User: The target is a HicA family toxin of a type II toxin-antitoxin system, from the Bacteroidota/Chlorobiota group: MKTRKSKDIQKTLTKKGFVLNPDKDHHKYYCLEVNGKTQAIYTYFSHGKNDYGNALMTAMKKQLKFRDTDKAESYFDCPMSKEMYLEMLRENGDLKIDK

The starting design is a 94-residue minibinder: MTAYQLIELAVRRDYPRLSPSSQEDVIDIVMMNYLAAAQEAGMAGDRELSRSLRRVFQGEVASPADLGPKQGERVVRLIERIVRQSYREFAELA

The two are predicted to dock like this:
Amino acid sequence: MKTRKSKDIQKTLTKKGFVLNPDKDHHKYYCLEVNGKTQAIYTYFSHGKNDYGNALMTAMKKQLKFRDTDKAESYFDCPMSKEMYLEMLRENGDLKIDK
Amino acid sequence: MTAYQLIELAVRRDYPRLSPSSQEDVIDIVMMNYLAAAQEAGMAGDRELSRSLRRVFQGEVASPADLGPKQGERVVRLIERIVRQSYREFAELA
Repeated sequence: MKTRKSKDIQKTLTKKGFVLNPDKDHHKYYCLEVNGKTQAIYTYFSHGKNDYGNALMTAMKKQLKFRDTDKAESYFDCPMSKEMYLEMLRENGDLKIDK
Repeated sequence: MTAYQLIELAVRRDYPRLSPSSQEDVIDIVMMNYLAAAQEAGMAGDRELSRSLRRVFQGEVASPADLGPKQGERVVRLIERIVRQSYREFAELA
């Protein structure tokens, strides 16, 4: 996966369905919310890290439930919308928004 | 003590030859894999493990030992396994 800046990753997450949870002990995490309901999909961010390299981005790909690197890159590089991401999760059985 | 503090100590102890920057990357990957393990436990219906991992993550106990001898040991062993796995992932891709 391409190296990305932490602030750009967090901007994409906020635009495409994720909500920041309150920090504790210099760590923070984003949780996917659909129609105000928190889903069991989240990712971790360390305080103060500016660049996320291949290893960290590959770990984040797994946390976001991507099975395909090209789709993960498309999520961060704009072609994949929030709605396309949610449809991928629904097709994979990763969403619990039946109601 | 939080999951982050435990993981930081384990990574610095077990991989002292990594640069501080590489140790921080391994710690972050361990944190990501820890959260994934807590999620998987909840999805598998292992409510006791899921709750235990979340309590340690959020610092709700002073140490894993406060979960009791069985769950405390279970969490410690899981962290040790995740640390080793996360180092292998880092070394393979870094």

How does it sit on the target?

Model: Mainly through binder helix 2. Its Asp25 and Asp28 form salt bridges with target Lys49, while Ile29 and Met32 lie against the target's helical stretch from Ala55 to Gln63. Binder Met31 and Leu35 meet target strand residue Tyr44. From helix 3, Phe57 reaches target His27 and Tyr29, and on helix 4, Glu89 pairs with target Lys62. All structures and binding effects here are computed, and would need experiments to confirm them.

User: What does Ile29Tyr do on binder helix 2?

Model: It is predicted to be harmless, with no real gain. Tyrosine keeps isoleucine's contacts with target Ala55 and Leu56 and adds Ala59, so a larger ring seems to fit. The start remains the best design so far.

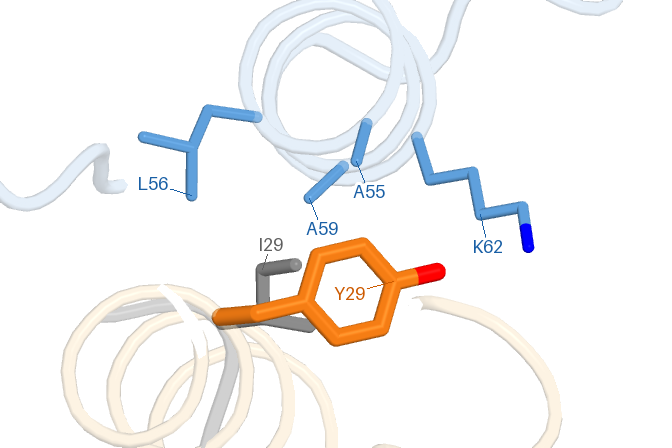
Ile29Tyr, with the old side chain gray, the new one orange, and target Ala55, Leu56, Ala59 and Lys62 blue. These views use one predicted model apiece and draw its polar contacts as dashes; a bond that most other predictions lack is treated as absent in the text.

User: And Phe57Tyr, on binder helix 3?

Model: This step also comes out as harmless in the prediction, and is not kept. The ring stays against target Tyr29 but leaves His27, and binder Glu89 loses its salt bridge. The contacts don't explain why those losses cost so little.

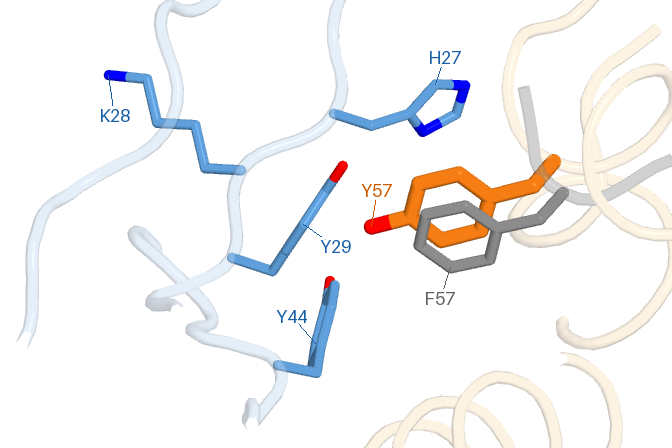
Phe57Tyr beside target His27, Tyr29 and Tyr44.

User: What about Ile29His in the binder?

Model: That is predicted to be harmful, so isoleucine stays. The variant has no reliable placement on the target. Since tyrosine is tolerated, bulk is an unlikely cause; the more polar histidine may be a poor partner for target Ala55 and Leu56.

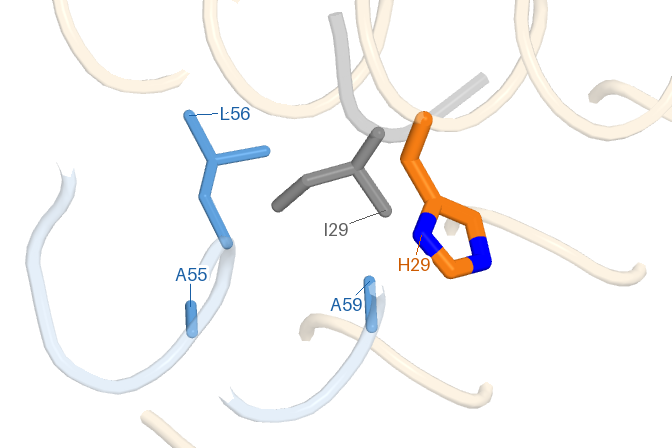
Ile29His with target Ala55, Leu56 and Ala59.

User: How does Tyr4Glu fare on binder helix 1?

Model: The prediction is a harmful effect, and the mutation is dropped. Tyrosine only grazes target Tyr44, yet with glutamate the binder's position becomes uncertain. So faint a contact doesn't account for the result.

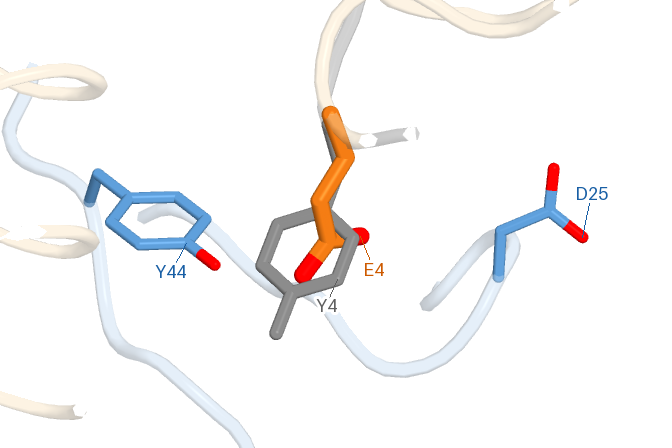
Tyr4Glu, overlaid on the earlier design's pose, near target Asp25 and Tyr44.

User: What happens with Gln58Asp on binder helix 3?

Model: It is expected to be harmless but brings no benefit, so glutamine remains. Both side chains merely brush target Lys24, and the added negative charge forms no salt bridge with it.

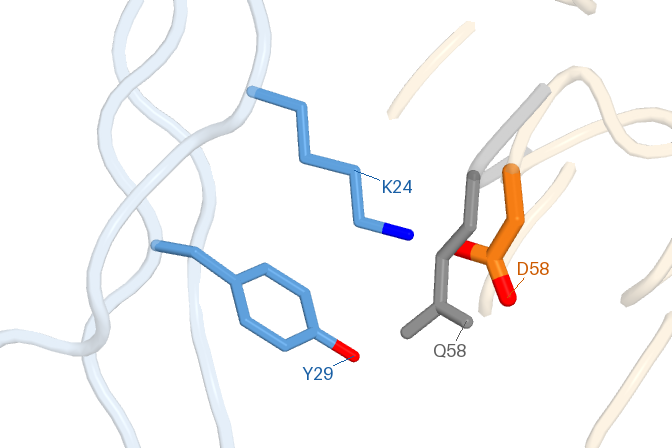
Gln58Asp near target Lys24 and Tyr29.

User: And Leu35Gln, on binder helix 2?

Model: This one is predicted to be very harmful and is discarded. Leucine rests against the ring of target Tyr44, whereas the glutamine variant cannot be placed with confidence. A polar amide probably makes a poor substitute in that hydrophobic contact.

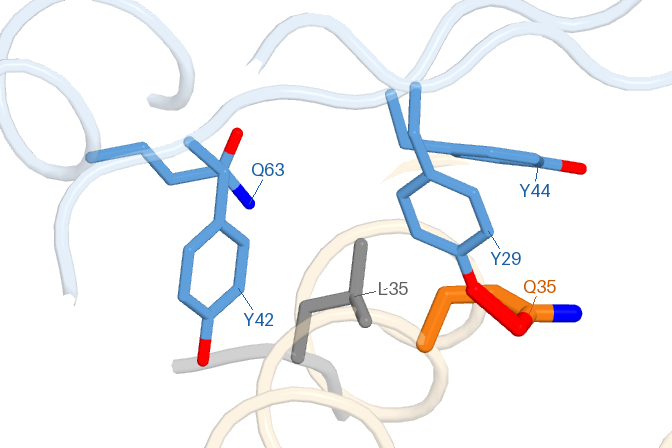
Leu35Gln among target Tyr29, Tyr42, Tyr44 and Gln63.

User: What does Arg54Tyr do on binder helix 3?

Model: It is computed to be harmless, leaving the start as the best design so far. Arginine has no lasting contact with the target. Tyrosine just reaches target Tyr42, while binder Leu35 loses its contact with target Tyr44.

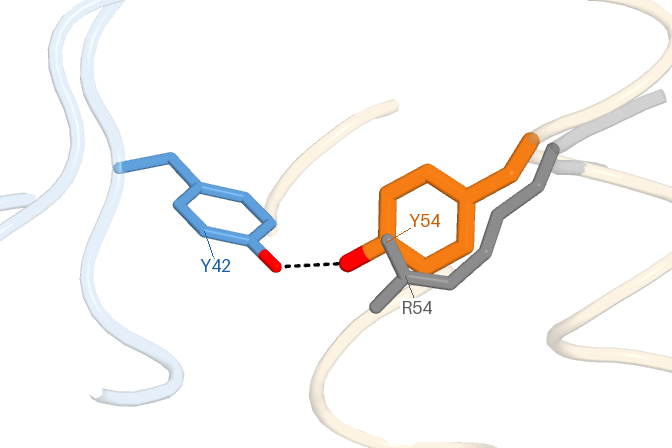
Arg54Tyr and target Tyr42.

User: How about Gly42Arg on binder helix 2?

Model: The mutation is predicted to be very helpful, and gives the new best design so far. Glycine offers the target no stable contact, but arginine's long, positive side chain forms a salt bridge with target loop residue Asp98. Neighbouring binder Met43 also settles against target Lys99. The gain probably comes from extending the interface to this loop.

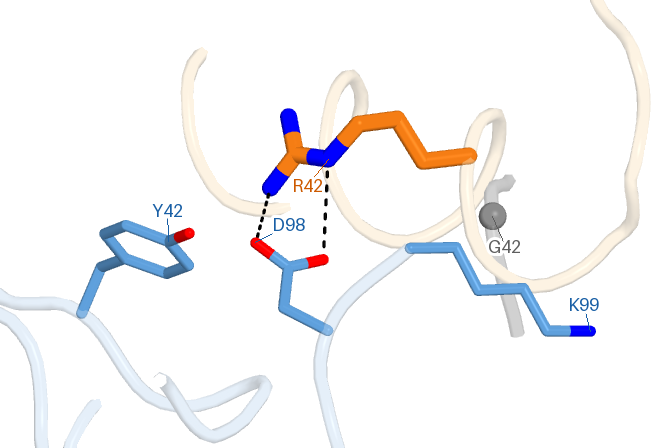
Gly42Arg with target Tyr42, Asp98 and Lys99.

User: With Arg42 in place, what does the binder mutation Met32Ile do?

Model: It is predicted to be harmful, so methionine stays. In the best design so far, Met32 touches target Tyr44, Ala59 and Gln63, with a backbone hydrogen bond to Gln63. Isoleucine keeps all but Tyr44, suggesting that a shorter, branched chain spans the site less well. Elsewhere, binder Leu35 gains target Tyr29, and binder Met43 loses target Lys99.

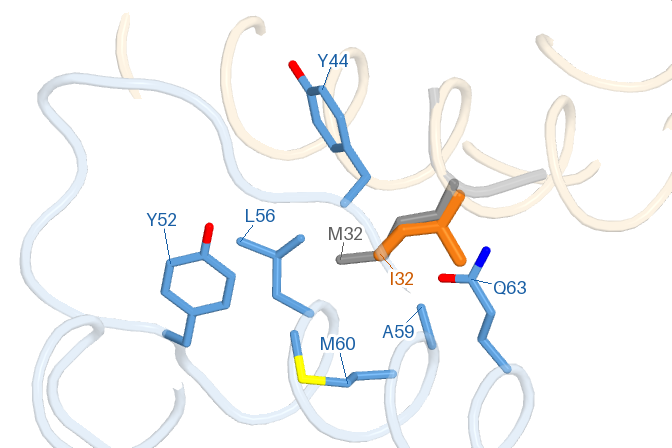
Met32Ile among target Tyr44, Ala59, Met60 and Gln63.

User: And Glu89Tyr, on binder helix 4?

Model: A very harmful change is predicted, and it is not kept. Glutamate pairs with target Lys62, and the tyrosine variant has no dependable pose. Lost charge pairing may contribute, but that bridge also disappears with Phe57Tyr at little cost, so the bulky ring may matter too.

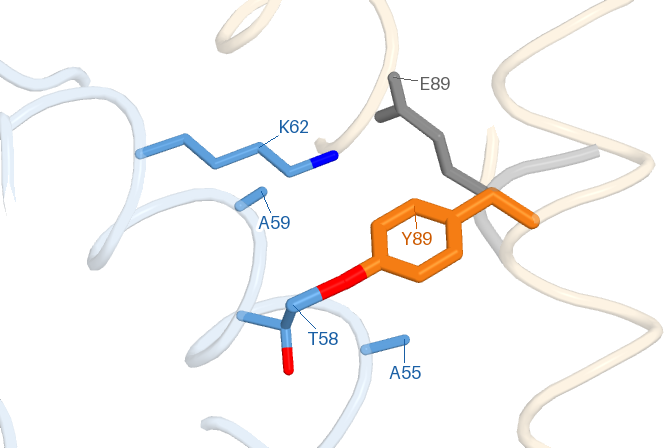
Glu89Tyr beside target Ala55, Thr58, Ala59 and Lys62.

User: What about Leu93Asn, further along that helix?

Model: This step is predicted to be helpful, and Asn93 joins Arg42 in the best design so far. Leucine lies against target Ala55 and Thr58. Asparagine keeps both and also meets target Asn54, regaining a backbone hydrogen bond seen in the start. A small polar side chain may better suit this partly polar patch.

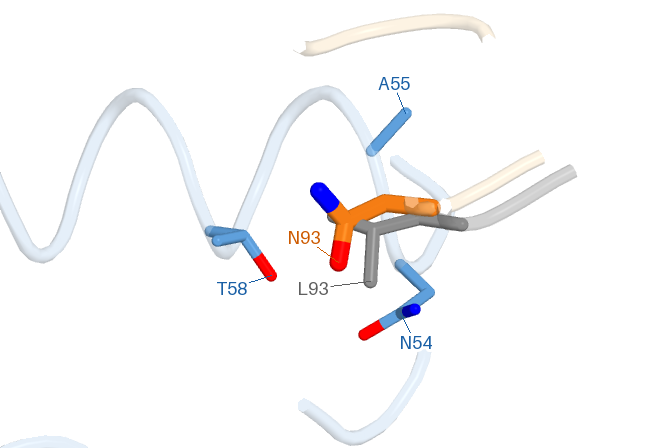
Leu93Asn with target Asn54, Ala55 and Thr58.

User: How does Arg42Ala fare in the binder?

Model: It is expected to be very harmful, so arginine is retained. Alanine makes no persistent target contact: the salt bridge to target Asp98 goes, and binder Met43 loses its current contact with target Ala40. Alanine favors helices, so arginine's advantage over glycine probably lies in charge and reach more than in helix stability.

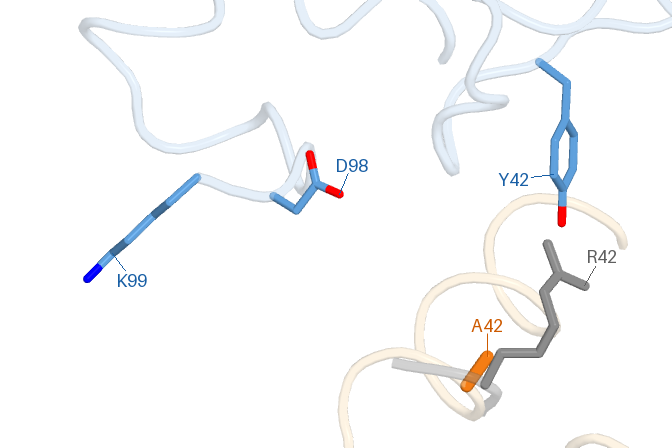
Arg42Ala with target Tyr42, Asp98 and Lys99.

User: What does Glu24Asp do on binder helix 2?

Model: The predictions rate it harmless, and the best design so far is unchanged. Either acid only skims target Lys49, so side-chain length seems to matter little here.

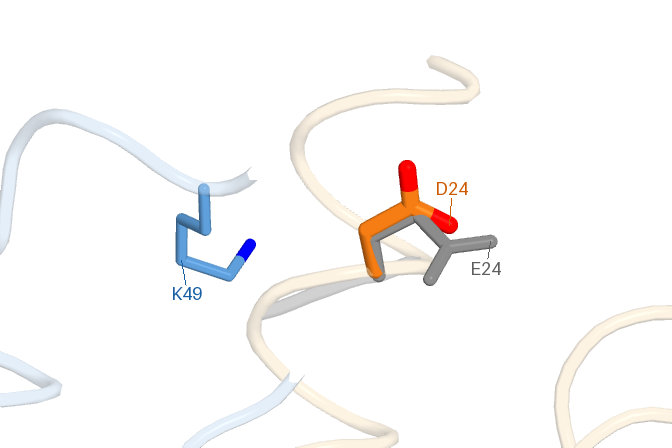
Glu24Asp near target Lys49.

User: And Met32Asn, on the same helix?

Model: That is predicted to be very harmful and is set aside. Methionine's packing against target Ala59 and Gln63 is lost, along with the backbone hydrogen bond. Asparagine makes only glancing contact with target Thr43, Tyr44 and Gln63, and is probably too short and polar to fill the site. Binder Leu35 picks up target Tyr42, while binder Met43 leaves target Ala40.

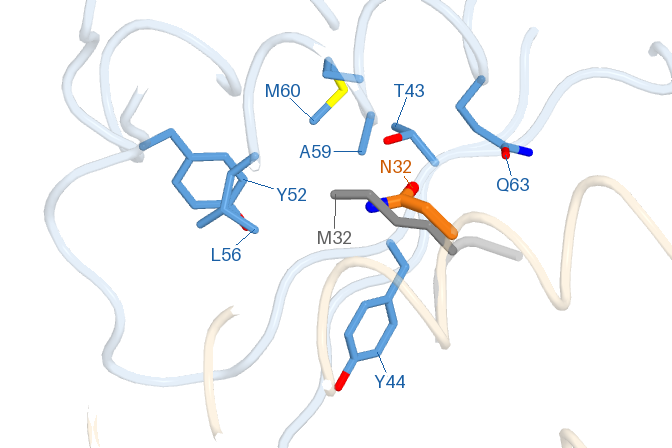
Met32Asn among target Thr43, Tyr44, Ala59 and Gln63.

User: What happens with Asp28Ile, also on binder helix 2?

Model: It is predicted to be helpful, and is carried forward with Arg42 and Asn93. Aspartate touches target Tyr44, hydrogen-bonds to Ser46 and forms a salt bridge with Lys49. Isoleucine gives up the polar bonds but nestles against those same residues and target Leu56. Target Lys49 also gains a hydrogen bond from binder Ser21 and contact with binder Glu24, while binder Met32 reaches target Met60. Nonpolar packing appears to be worth more here, perhaps because other residues can satisfy the lysine.

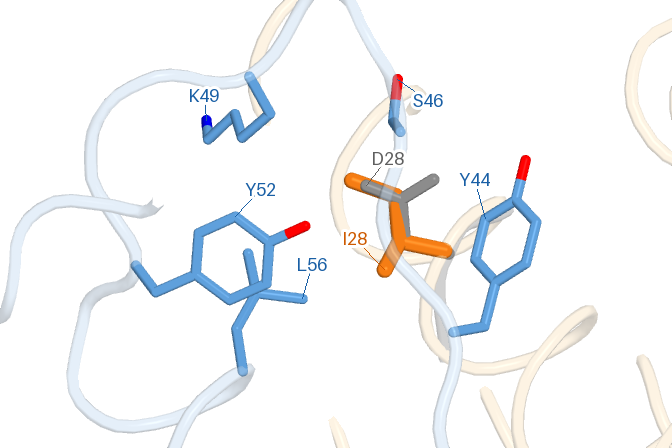
Asp28Ile among target Tyr44, Ser46, Lys49 and Leu56.

User: How about Gln58Asn on binder helix 3?

Model: It is modelled as harmless, with no advantage, and is not kept. Like glutamine and aspartate, asparagine hardly engages target Lys24.

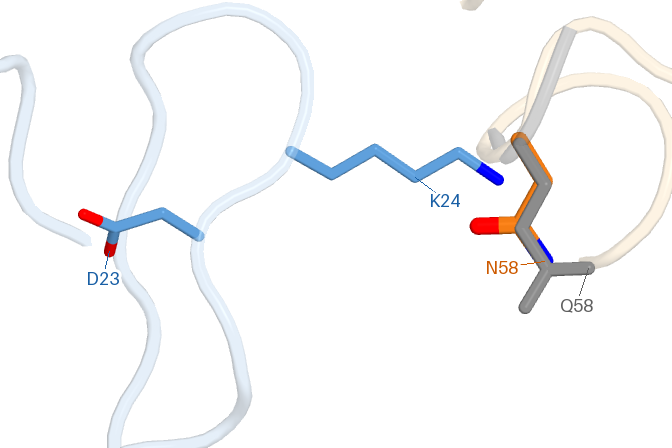
Gln58Asn near target Asp23 and Lys24.

User: Which design is best overall?

Model: The one carrying Asp28Ile, Gly42Arg and Leu93Asn, which has a confidently modelled interface and is predicted to be far better than the start: MTAYQLIELAVRRDYPRLSPSSQEDVIIIVMMNYLAAAQEARMAGDRELSRSLRRVFQGEVASPADLGPKQGERVVRLIERIVRQSYREFAENA

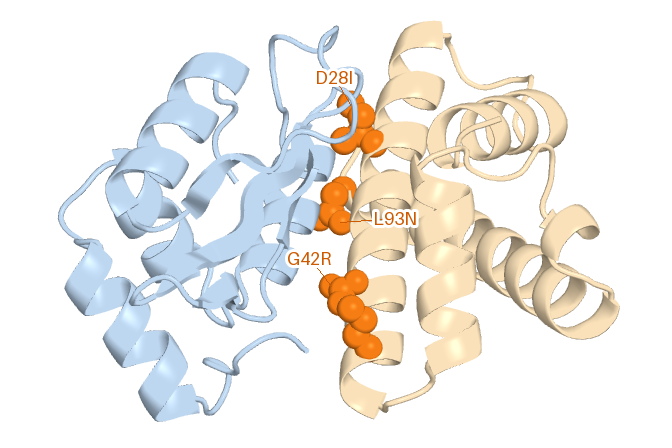
The whole final complex, with the target pale blue, the binder pale orange, and binder Ile28, Arg42 and Asn93 as orange spheres.

User: What does this target want from a binder?

Model: The predictions favor a hydrophobic face on binder helix 2. Ile28, Met31 and Leu35 cover target Tyr44, binder Ile29 meets target Leu56 and Ala59, and a long, unbranched Met32 fits against target Ala59, Met60 and Gln63. Around that face they favor complementary charges: binder Arg42 for target Asp98, Glu89 for target Lys62, and Asp25, though never varied, for target Lys49. At binder position 93, asparagine is preferred to leucine.

The substitutions tried at binder positions 24, 54, 57 and 58 make little predicted difference, as does tyrosine at 29. The changes to avoid are histidine at 29, isoleucine or asparagine at 32, glutamine at 35, glutamate at 4, tyrosine at 89, and a residue at 42 too small to reach the target's loop.